# Editing a minibinder against an abortive infection protein-like target

The target is an abortive infection protein-like C-terminal domain-containing protein from Hyphomicrobiales, possibly just one domain of it.

Target sequence: MIDVSKLLSAIPAGLRTPLLECFQEIAANYAERRWEPSELNGGKFCEVVYTIVEGAVSGQYKTQPSKPANMLTACQQLEKEPSNSSRVGDRSLRILIPRTLTALYEIRNNRGVGHVGGDVNPNFLDATAVYTSASWVLAELVRIFHGVSIQEAQDAVDALIERKLPLIWDLGTSRECLIQKCRPKIRC

The site is mostly helical, with nonpolar side chains such as L96, A103 and W136 alongside the charged R91 and R99. The binder meets it with two helices.

Starting binder: SELEELEEALIKAAREFFEAPAKALQSGGEESEEALEEIERKSDRFLEELRKYAEAEEEEERQ

Predicted structure:
């Protein structure tokens, strides 16, 4: 139903492109059981998502991803913003997505202390958390920005994973060629 | 130790929170309100455990 080439076209290209690229890298590394690279992509994913959510809540998007000085504090501030019953997905944008970003950041911090070389396979657990959380966050953004059902949003996310939007999967093609095929439009 | 116990509780709460979004993706349709409520409930639990852990960590550093 959703045209994947126009996915999240309402979000500025400087935010949309890194969001989708980070997600595809997370999914690719997870599918190939490359746990550590998948976890590293999670941090950048969180920073891009925060920038998008901040823009949606404030009404003004930055043009490029911006890392907050402290992710926990920044996400708590979003939750303190006045609720807006007219904003589609207000609870997800102010509360649920920011709390997910907090969890991803804090899990990385807590597991990083003494985690490397521990008794459990911590990279698999952290990579699973990153993949499932990133998948949900992306689907929720699609649901909100496209005004579709969660099932349609999930189908669009699956299409990214299955290489129907080959930004990362086509290793023989330049990044510019892939971007051209998925060229964002400022208007939808 | 107390900090180790709190860390285990925090990780458990985080896992339960992360599972809620995956379940929401599989539900779809009208179940999305229930899924969002579950996500919020699990996230409240996670934040509670995070707060406990952070306070205990700060107290140990002051000793």
């Amino acid at each position: 139903m959703i045209d994947v080439s126009k996915l999240l076209s309402a979000i500025p290209a400087g935010l949309r492109t890194p969001l989708l690229e980070c997600f595809q890298e997370i999914a690719a590394n997870y599918a190939e059981r490359r746990w550590e690279p998948s976890e590293l992509n999670g941090g950048k994913f969180c920073e891009v998502v925060y920038t998008i959510v901040e823009g949606a809540v404030s009404g003004q998007y930055k043009t490029q991803p911006s890392k907050p000085a402290n992710m926990l504090t920044a996400c708590q501030q979003l939750e303190k913003e006045p609720s807006n019953s007219s904003r589609v997905g207000d609870r997800s944008l102010r509360i649920l997505i920011p709390r997910t970003l907090t969890a991803l950041y804090e899990i990385r911090n807590n597991r990083g202390v003494g985690h490397v070389g521990g008794d459990v396979n911590p990279n698999f657990l952290d990579a699973t958390a990153v993949y499932t959380s990133a998948s949900w966050v992306l689907a929720e953004l699609v649901r909100i920005f496209h005004g579709v059902s969660i099932q349609e949003a999930q189908d669009a996310v699956d299409a990214l994973i299955e290489r129907k939007l080959p930004l990362i999967w086509d290793l023989g093609t330049s990044r510019e060629c892939l971007i051209q095929k998925c060229r964002p439009k400022i208007r939808c | 130790s107390e900090l180790e116990e709190l860390e285990e509780a925090l990780i458990k709460a985080a896992r339960e929170f992360f599972e809620a979004p995956a379940k929401a993706l599989q539900s779809g349709g009208e179940e999305s309100e229930e899924a969002l409520e579950e996500i919020e409930r699990k996230s409240d639990r996670f934040l509670e455990e995070l707060r406990k852990y952070a306070e205990a960590e700060e107290e140990e550093e002051r000793q």

All structures and binding outcomes here are computed, with none measured in a lab. Positions up to 63 belong to the binder, and higher numbers to the target. Each step edits the working design, the best so far, and edits carry forward only where stated.

## Step 1: F to Y at position 18

F18, in the first helix, rests against target A103, L104, A129 and S133. What verdict would you give this edit for binding?

Prediction: Unfavourable; binding goes down. No reliable bound arrangement emerges. The added hydroxyl may be hard to bury in this largely nonpolar patch.

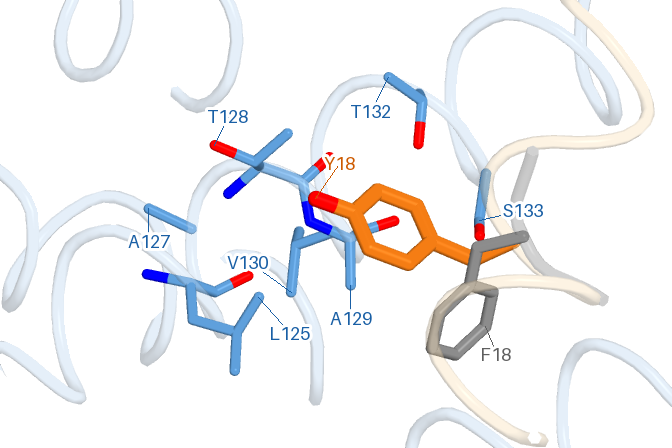
F to Y at position 18, overlaid on the earlier pose near A129 and S133, with the old side chain gray, the new one orange and target residues blue. Throughout, dashed lines are the polar contacts of just the one model drawn; the description keeps to bonds found in a majority of the models.

## Step 2: Q to H at position 26

Q26, in the first helix, has no lasting target contact. Does this edit leave binding unchanged?

Prediction: Yes, about unchanged. H26 also finds no steady partner, which probably explains the tolerance.

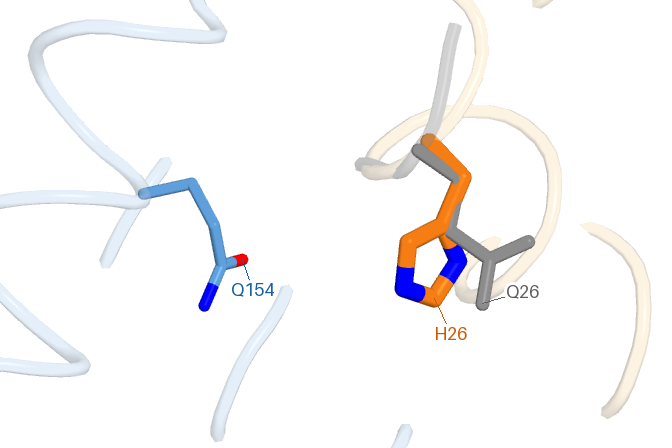
Q to H at position 26, with target Q154.

## Step 3: G to W at position 28, S to D at 43, F to W at 46

G28, in a loop, grazes target I150 and Q151. In the second helix, S43 hydrogen-bonds to R99, and F46 lies against T102 and A103. Would these edits likely compromise the binder's hold?

Prediction: Yes, likely compromising it. The binder's placement becomes uncertain. Either tryptophan could crowd the interface, or aspartate could disturb the fit around R99, but their effects cannot be separated.

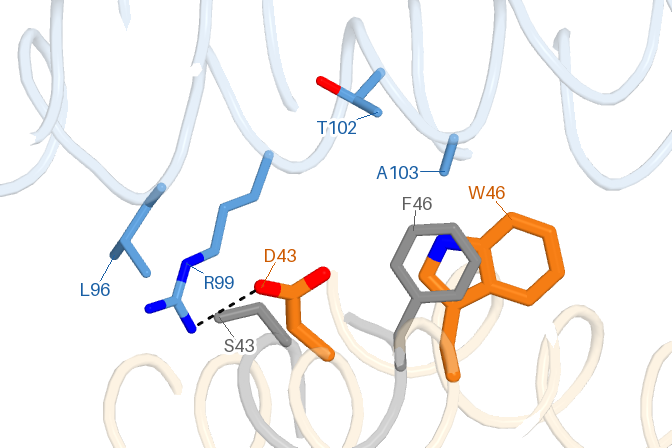
S to D at position 43 and F to W at 46, with target R99, T102 and A103.

## Step 4: R to A at position 15, L to V at 25, F to I at 46

R15 touches target L125, L25 meets S135, W136 and Q154, and F46 covers T102 and A103. For binding, is this variant an upgrade or a downgrade?

Prediction: A downgrade. No dependable complex is modelled. Every edit shrinks a contacting side chain, so together they may leave too little packing.

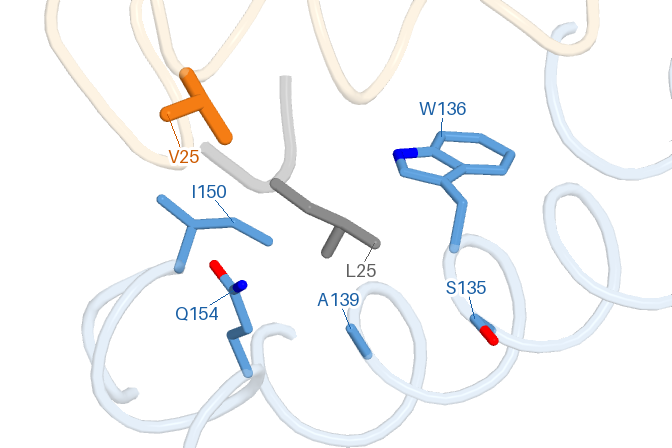
L to V at position 25, overlaid on the earlier pose near target S135, W136 and Q154.

## Step 5: L to D at position 47

L47, in the second helix, leans on target R99. Is binding diminished in this variant?

Prediction: Yes, diminished, with no well-defined pose. Aspartate could in principle pair with arginine, but leucine's nonpolar cover for R99 apparently matters more here.

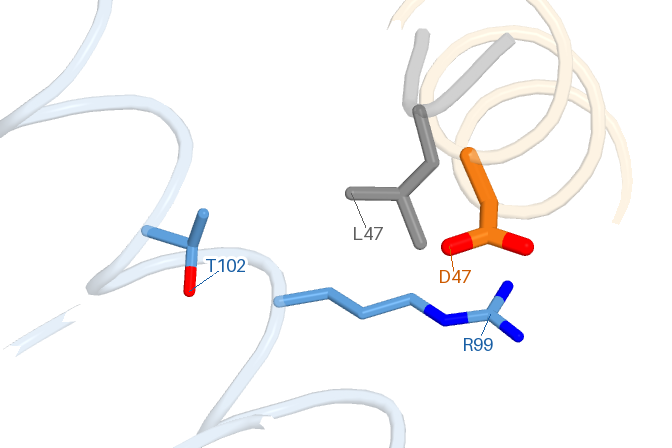
L to D at position 47, with target R99 and T102.

## Step 6: F to V at position 17

F17, in the first helix, nestles against target R99, T100 and A103. What verdict would you give this edit for binding?

Prediction: Unfavourable; binding goes down. The binder has no clear placement. Valine is probably too short to fill the ring's space.

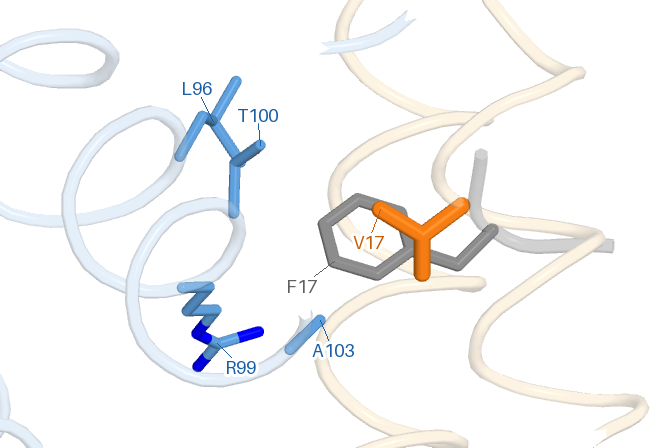
F to V at position 17, overlaid on the earlier pose near target R99, T100 and A103.

## Step 7: E to Y at position 40

E40, in the second helix, forms a salt bridge with target R91 and touches L96. Does this edit leave binding unchanged?

Prediction: No, binding goes down. No trustworthy pose appears. Tyrosine removes the charge and adds a large ring that may fit poorly here.

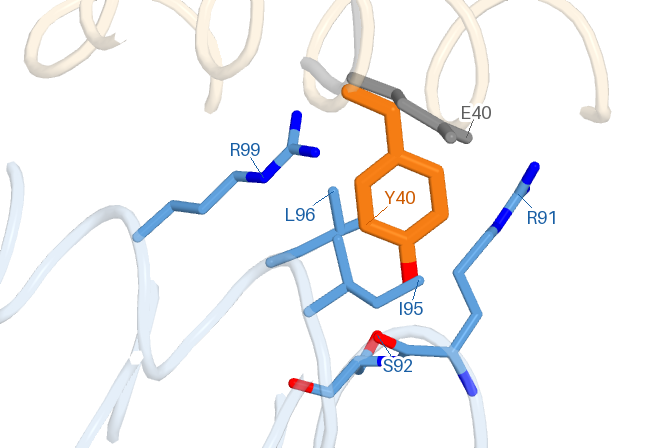
E to Y at position 40, overlaid on the earlier pose near target R91 and L96.

## Step 8: P to V at position 21, L to V at 36, L to A at 47

P21 sits against target W136, L36 against L96, and L47 against R99. Would these edits likely compromise the binder's hold?

Prediction: Yes, the hold probably loosens, and the bound arrangement is uncertain. Shortening both leucines may thin the second helix's packing, though no edit can be singled out.

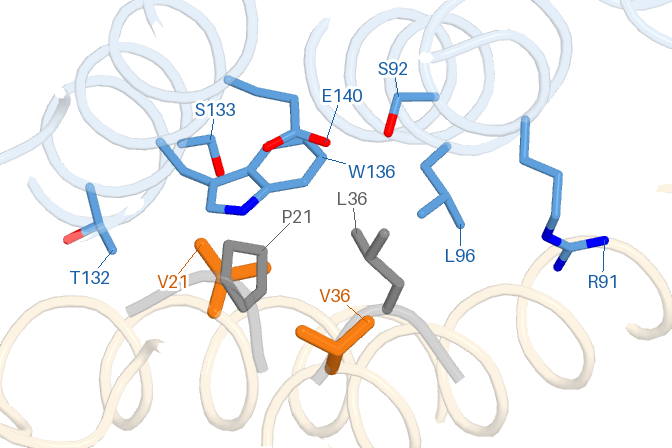
P to V at position 21 and L to V at 36, with target L96 and W136.

## Step 9: F to I at position 17, P to K at 21, E to V at 33

F17 contacts target R99, T100 and A103, P21 contacts W136, and E33 only brushes R91. For binding, is this variant an upgrade or a downgrade?

Prediction: A downgrade. The binder finds no convincing position. Losing the ring at 17 or burying a charge beside W136 could each contribute.

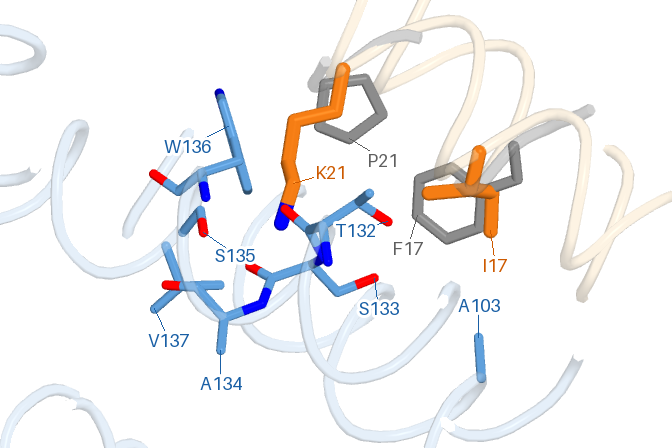
F to I at position 17 and P to K at 21, overlaid on the earlier pose near target A103 and W136.

## Step 10: P to I at position 21

P21 lies within the first helix, touching target W136. Is binding diminished in this variant?

Prediction: No; it is greatly enhanced. I21 keeps the W136 contact and also reaches T100. It probably fills the space between them better, and replacing proline may steady the helix. This variant becomes the working design.

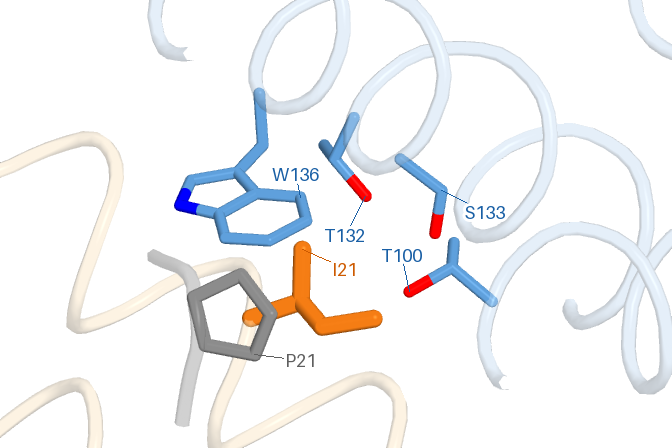
P to I at position 21, with target T100 and W136.

## Step 11: F to Y at position 17

F17 still lies against target R99, T100 and A103. What verdict would you give this edit for binding?

Prediction: Strongly unfavourable; binding drops sharply. Y17 keeps those contacts and adds hydrogen bonds to T100 and the backbone of R99 and T100, but I21 loses touch with T100. The hydroxyl may disrupt a snug nonpolar fit, costing more than its bonds repay.

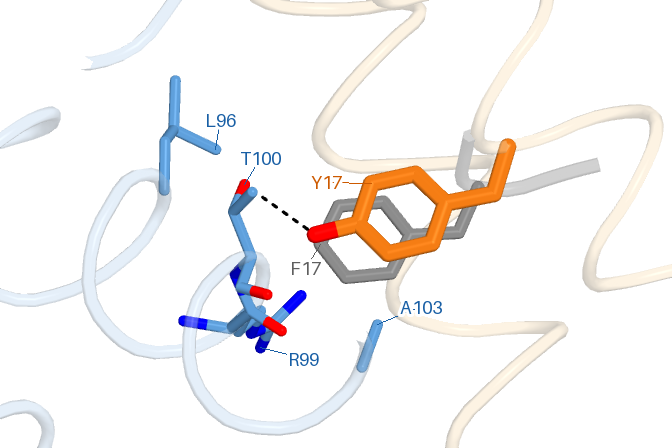
F to Y at position 17, with target R99, T100 and A103.

## Step 12: I to F at position 11, F to L at 18, I to L at 21

I11 skims target V113 and G114. F18 contacts A103, L104, I107 and A129, while I21 spans T100 and W136. Do these edits leave binding unchanged?

Prediction: No, binding falls steeply, with no reliable pose. All the replacements are hydrophobic, suggesting that shape matters too, though the responsible edit is unknown.

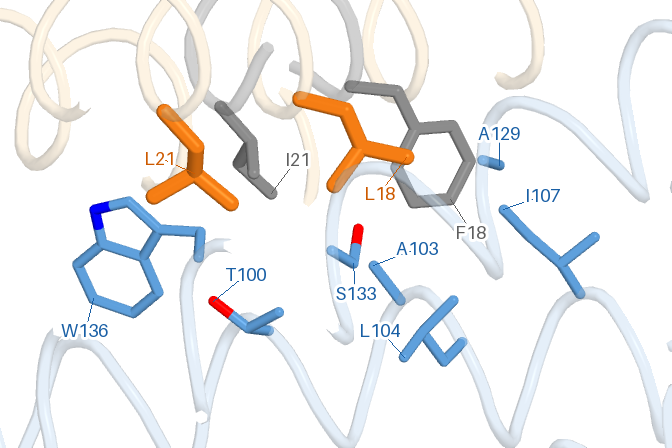
F to L at position 18 and I to L at 21, with target T100, A103, L104 and W136.

## Step 13: R to L at position 15

R15, in the first helix, rests on target L125. Would this edit likely compromise the binder's hold?

Prediction: Yes, likely compromising it. L15 trades L125 for V113 and V116 in a target loop. These plausible nonpolar contacts do not explain the decline.

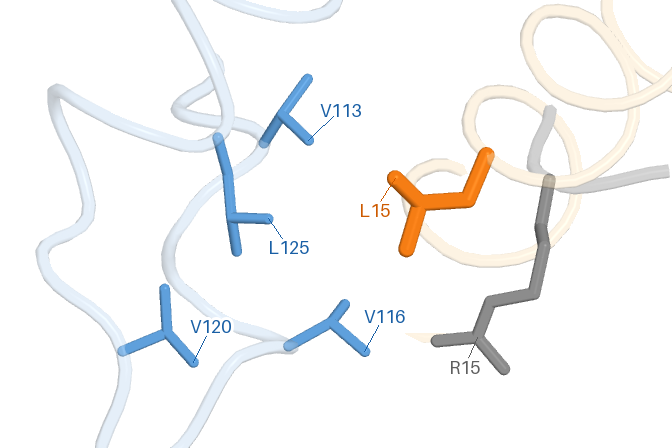
R to L at position 15, with target V113, V116 and L125.

## Step 14: E to R at position 7, L to Y at 36, Y to F at 53

E7 hydrogen-bonds to the backbone of target G114, L36 touches L96, and Y53 has no steady target partner. For binding, is this variant an upgrade or a downgrade?

Prediction: An upgrade. Y36 lies against R91, L96, W136, E140 and I150, and hydrogen-bonds to E140 and R143. R7 merely grazes G112, and F53 has no lasting contact. Tyrosine seems suited to this mix of nonpolar and charged residues, but the gain belongs to the edits as a group. All three enter the working design.

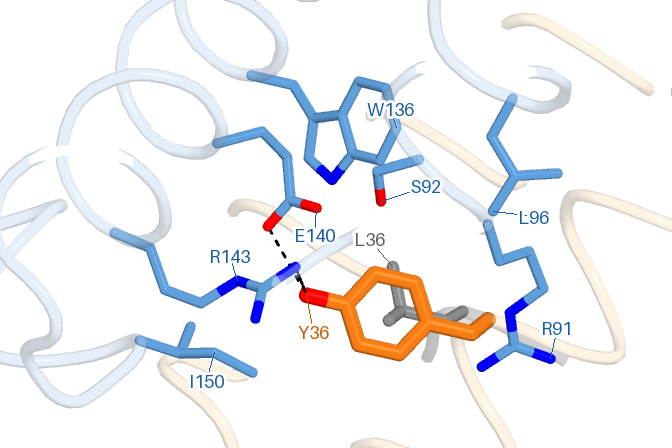
L to Y at position 36, with target L96, W136, E140 and R143.

## Step 15: L to I at position 25, S to E at 32, A to K at 54

L25 contacts target T132, S135, W136 and Q154, with a backbone hydrogen bond to Q154. S32 brushes I150, and A54 brushes R111. Is binding diminished in this variant?

Prediction: No, it stays about level. I25 keeps only T132 and W136, E32 settles against I150, and K54 forms a salt bridge with E106. Elsewhere, R7 gains N110 and I11 gains I107, while I21 loses T100 and both E33 and Y36 lose R91. Gains and losses may cancel.

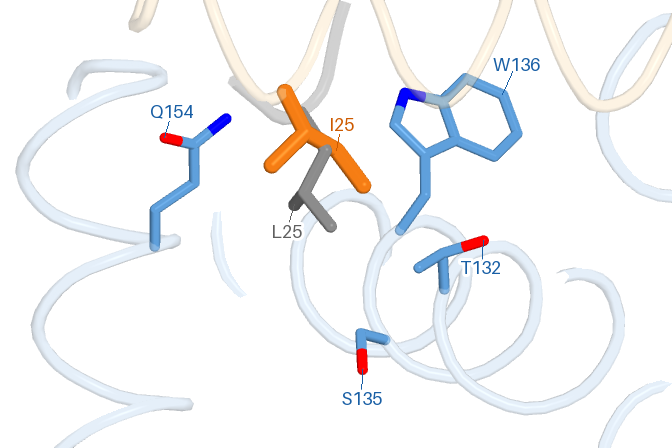
L to I at position 25, with target T132, S135, W136 and Q154.

## Step 16: E to H at position 40

E40 pairs with target R91 and touches L96. What verdict would you give this edit for binding?

Prediction: Neutral; binding is roughly flat. H40 rests on I95 and L96, and Y36 loses its R91 contact. Binder E37 takes up a salt bridge with R91, which may compensate. Histidine's smaller ring may also fit more easily than tyrosine's did in the earlier design.

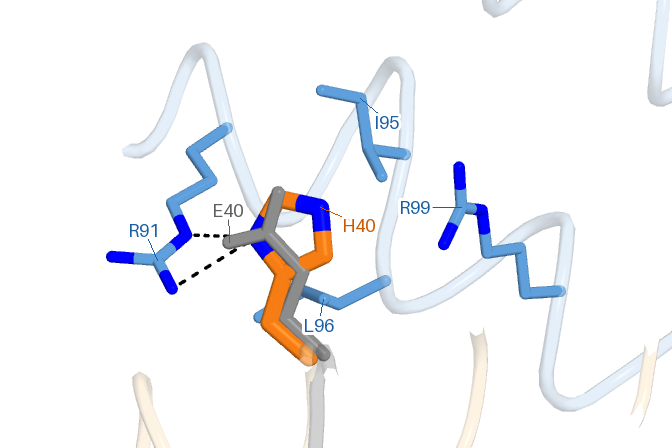
E to H at position 40, with target R91, I95 and L96.

## Step 17: S to E at position 32

S32, in the second helix, lightly touches target I150. Does this edit leave binding unchanged?

Prediction: Yes, essentially unchanged. E32 lies against I150, but this contact probably adds little.

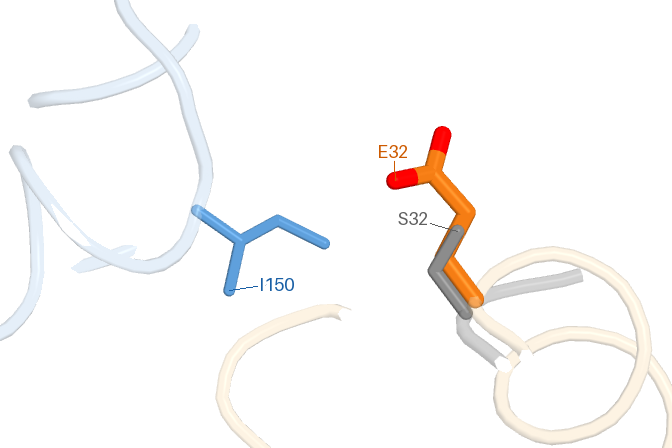
S to E at position 32, with target I150.

## What the target wants from a binder

The best design comes from step 14 and carries R7, I21, Y36 and F53. It is predicted to bind far better than the starting binder, with a confidently modelled interface.

Final binder: SELEELREALIKAAREFFEAIAKALQSGGEESEEAYEEIERKSDRFLEELRKFAEAEEEEERQ

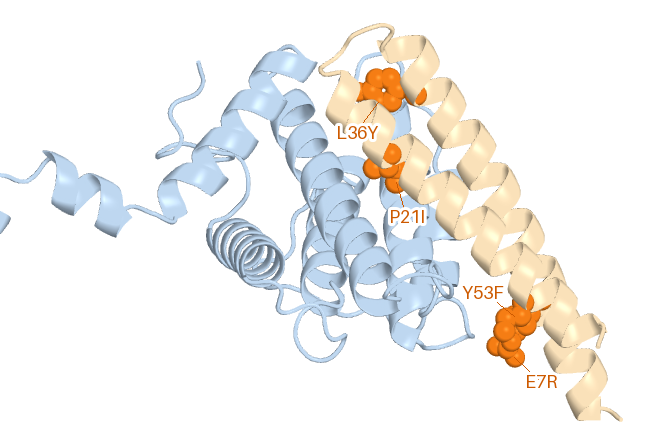
The final complex, with the target pale blue, the binder pale orange and side chains that differ from the start as orange spheres.

On the first helix, the predictions favor a closely fitted nonpolar core: phenylalanines at 17 and 18 around target A103, and isoleucine at 21 between T100 and W136. L25 extends this packing, and arginine is preferred to leucine at 15.

On the second helix, they favor mixed chemistry. Y36, introduced alongside other edits, offers a ring to L96 and W136 and a hydroxyl to E140 and R143. I39, F46 and L47 supply packing, while S43 and D44 engage R99. E33 and E40 pair with R91, though histidine is tolerated at 40. Farther along, L50 meets L72 and E106, and E57 pairs with R111.

The predictions disfavor tyrosine at 17, 18 or 40, valine at 17, aspartate at 47, and shrinking several packing residues at once. The edits tried at 26 and 32 make little predicted difference. Added contacts alone are a poor guide, since even new hydrogen bonds can accompany weaker predicted binding.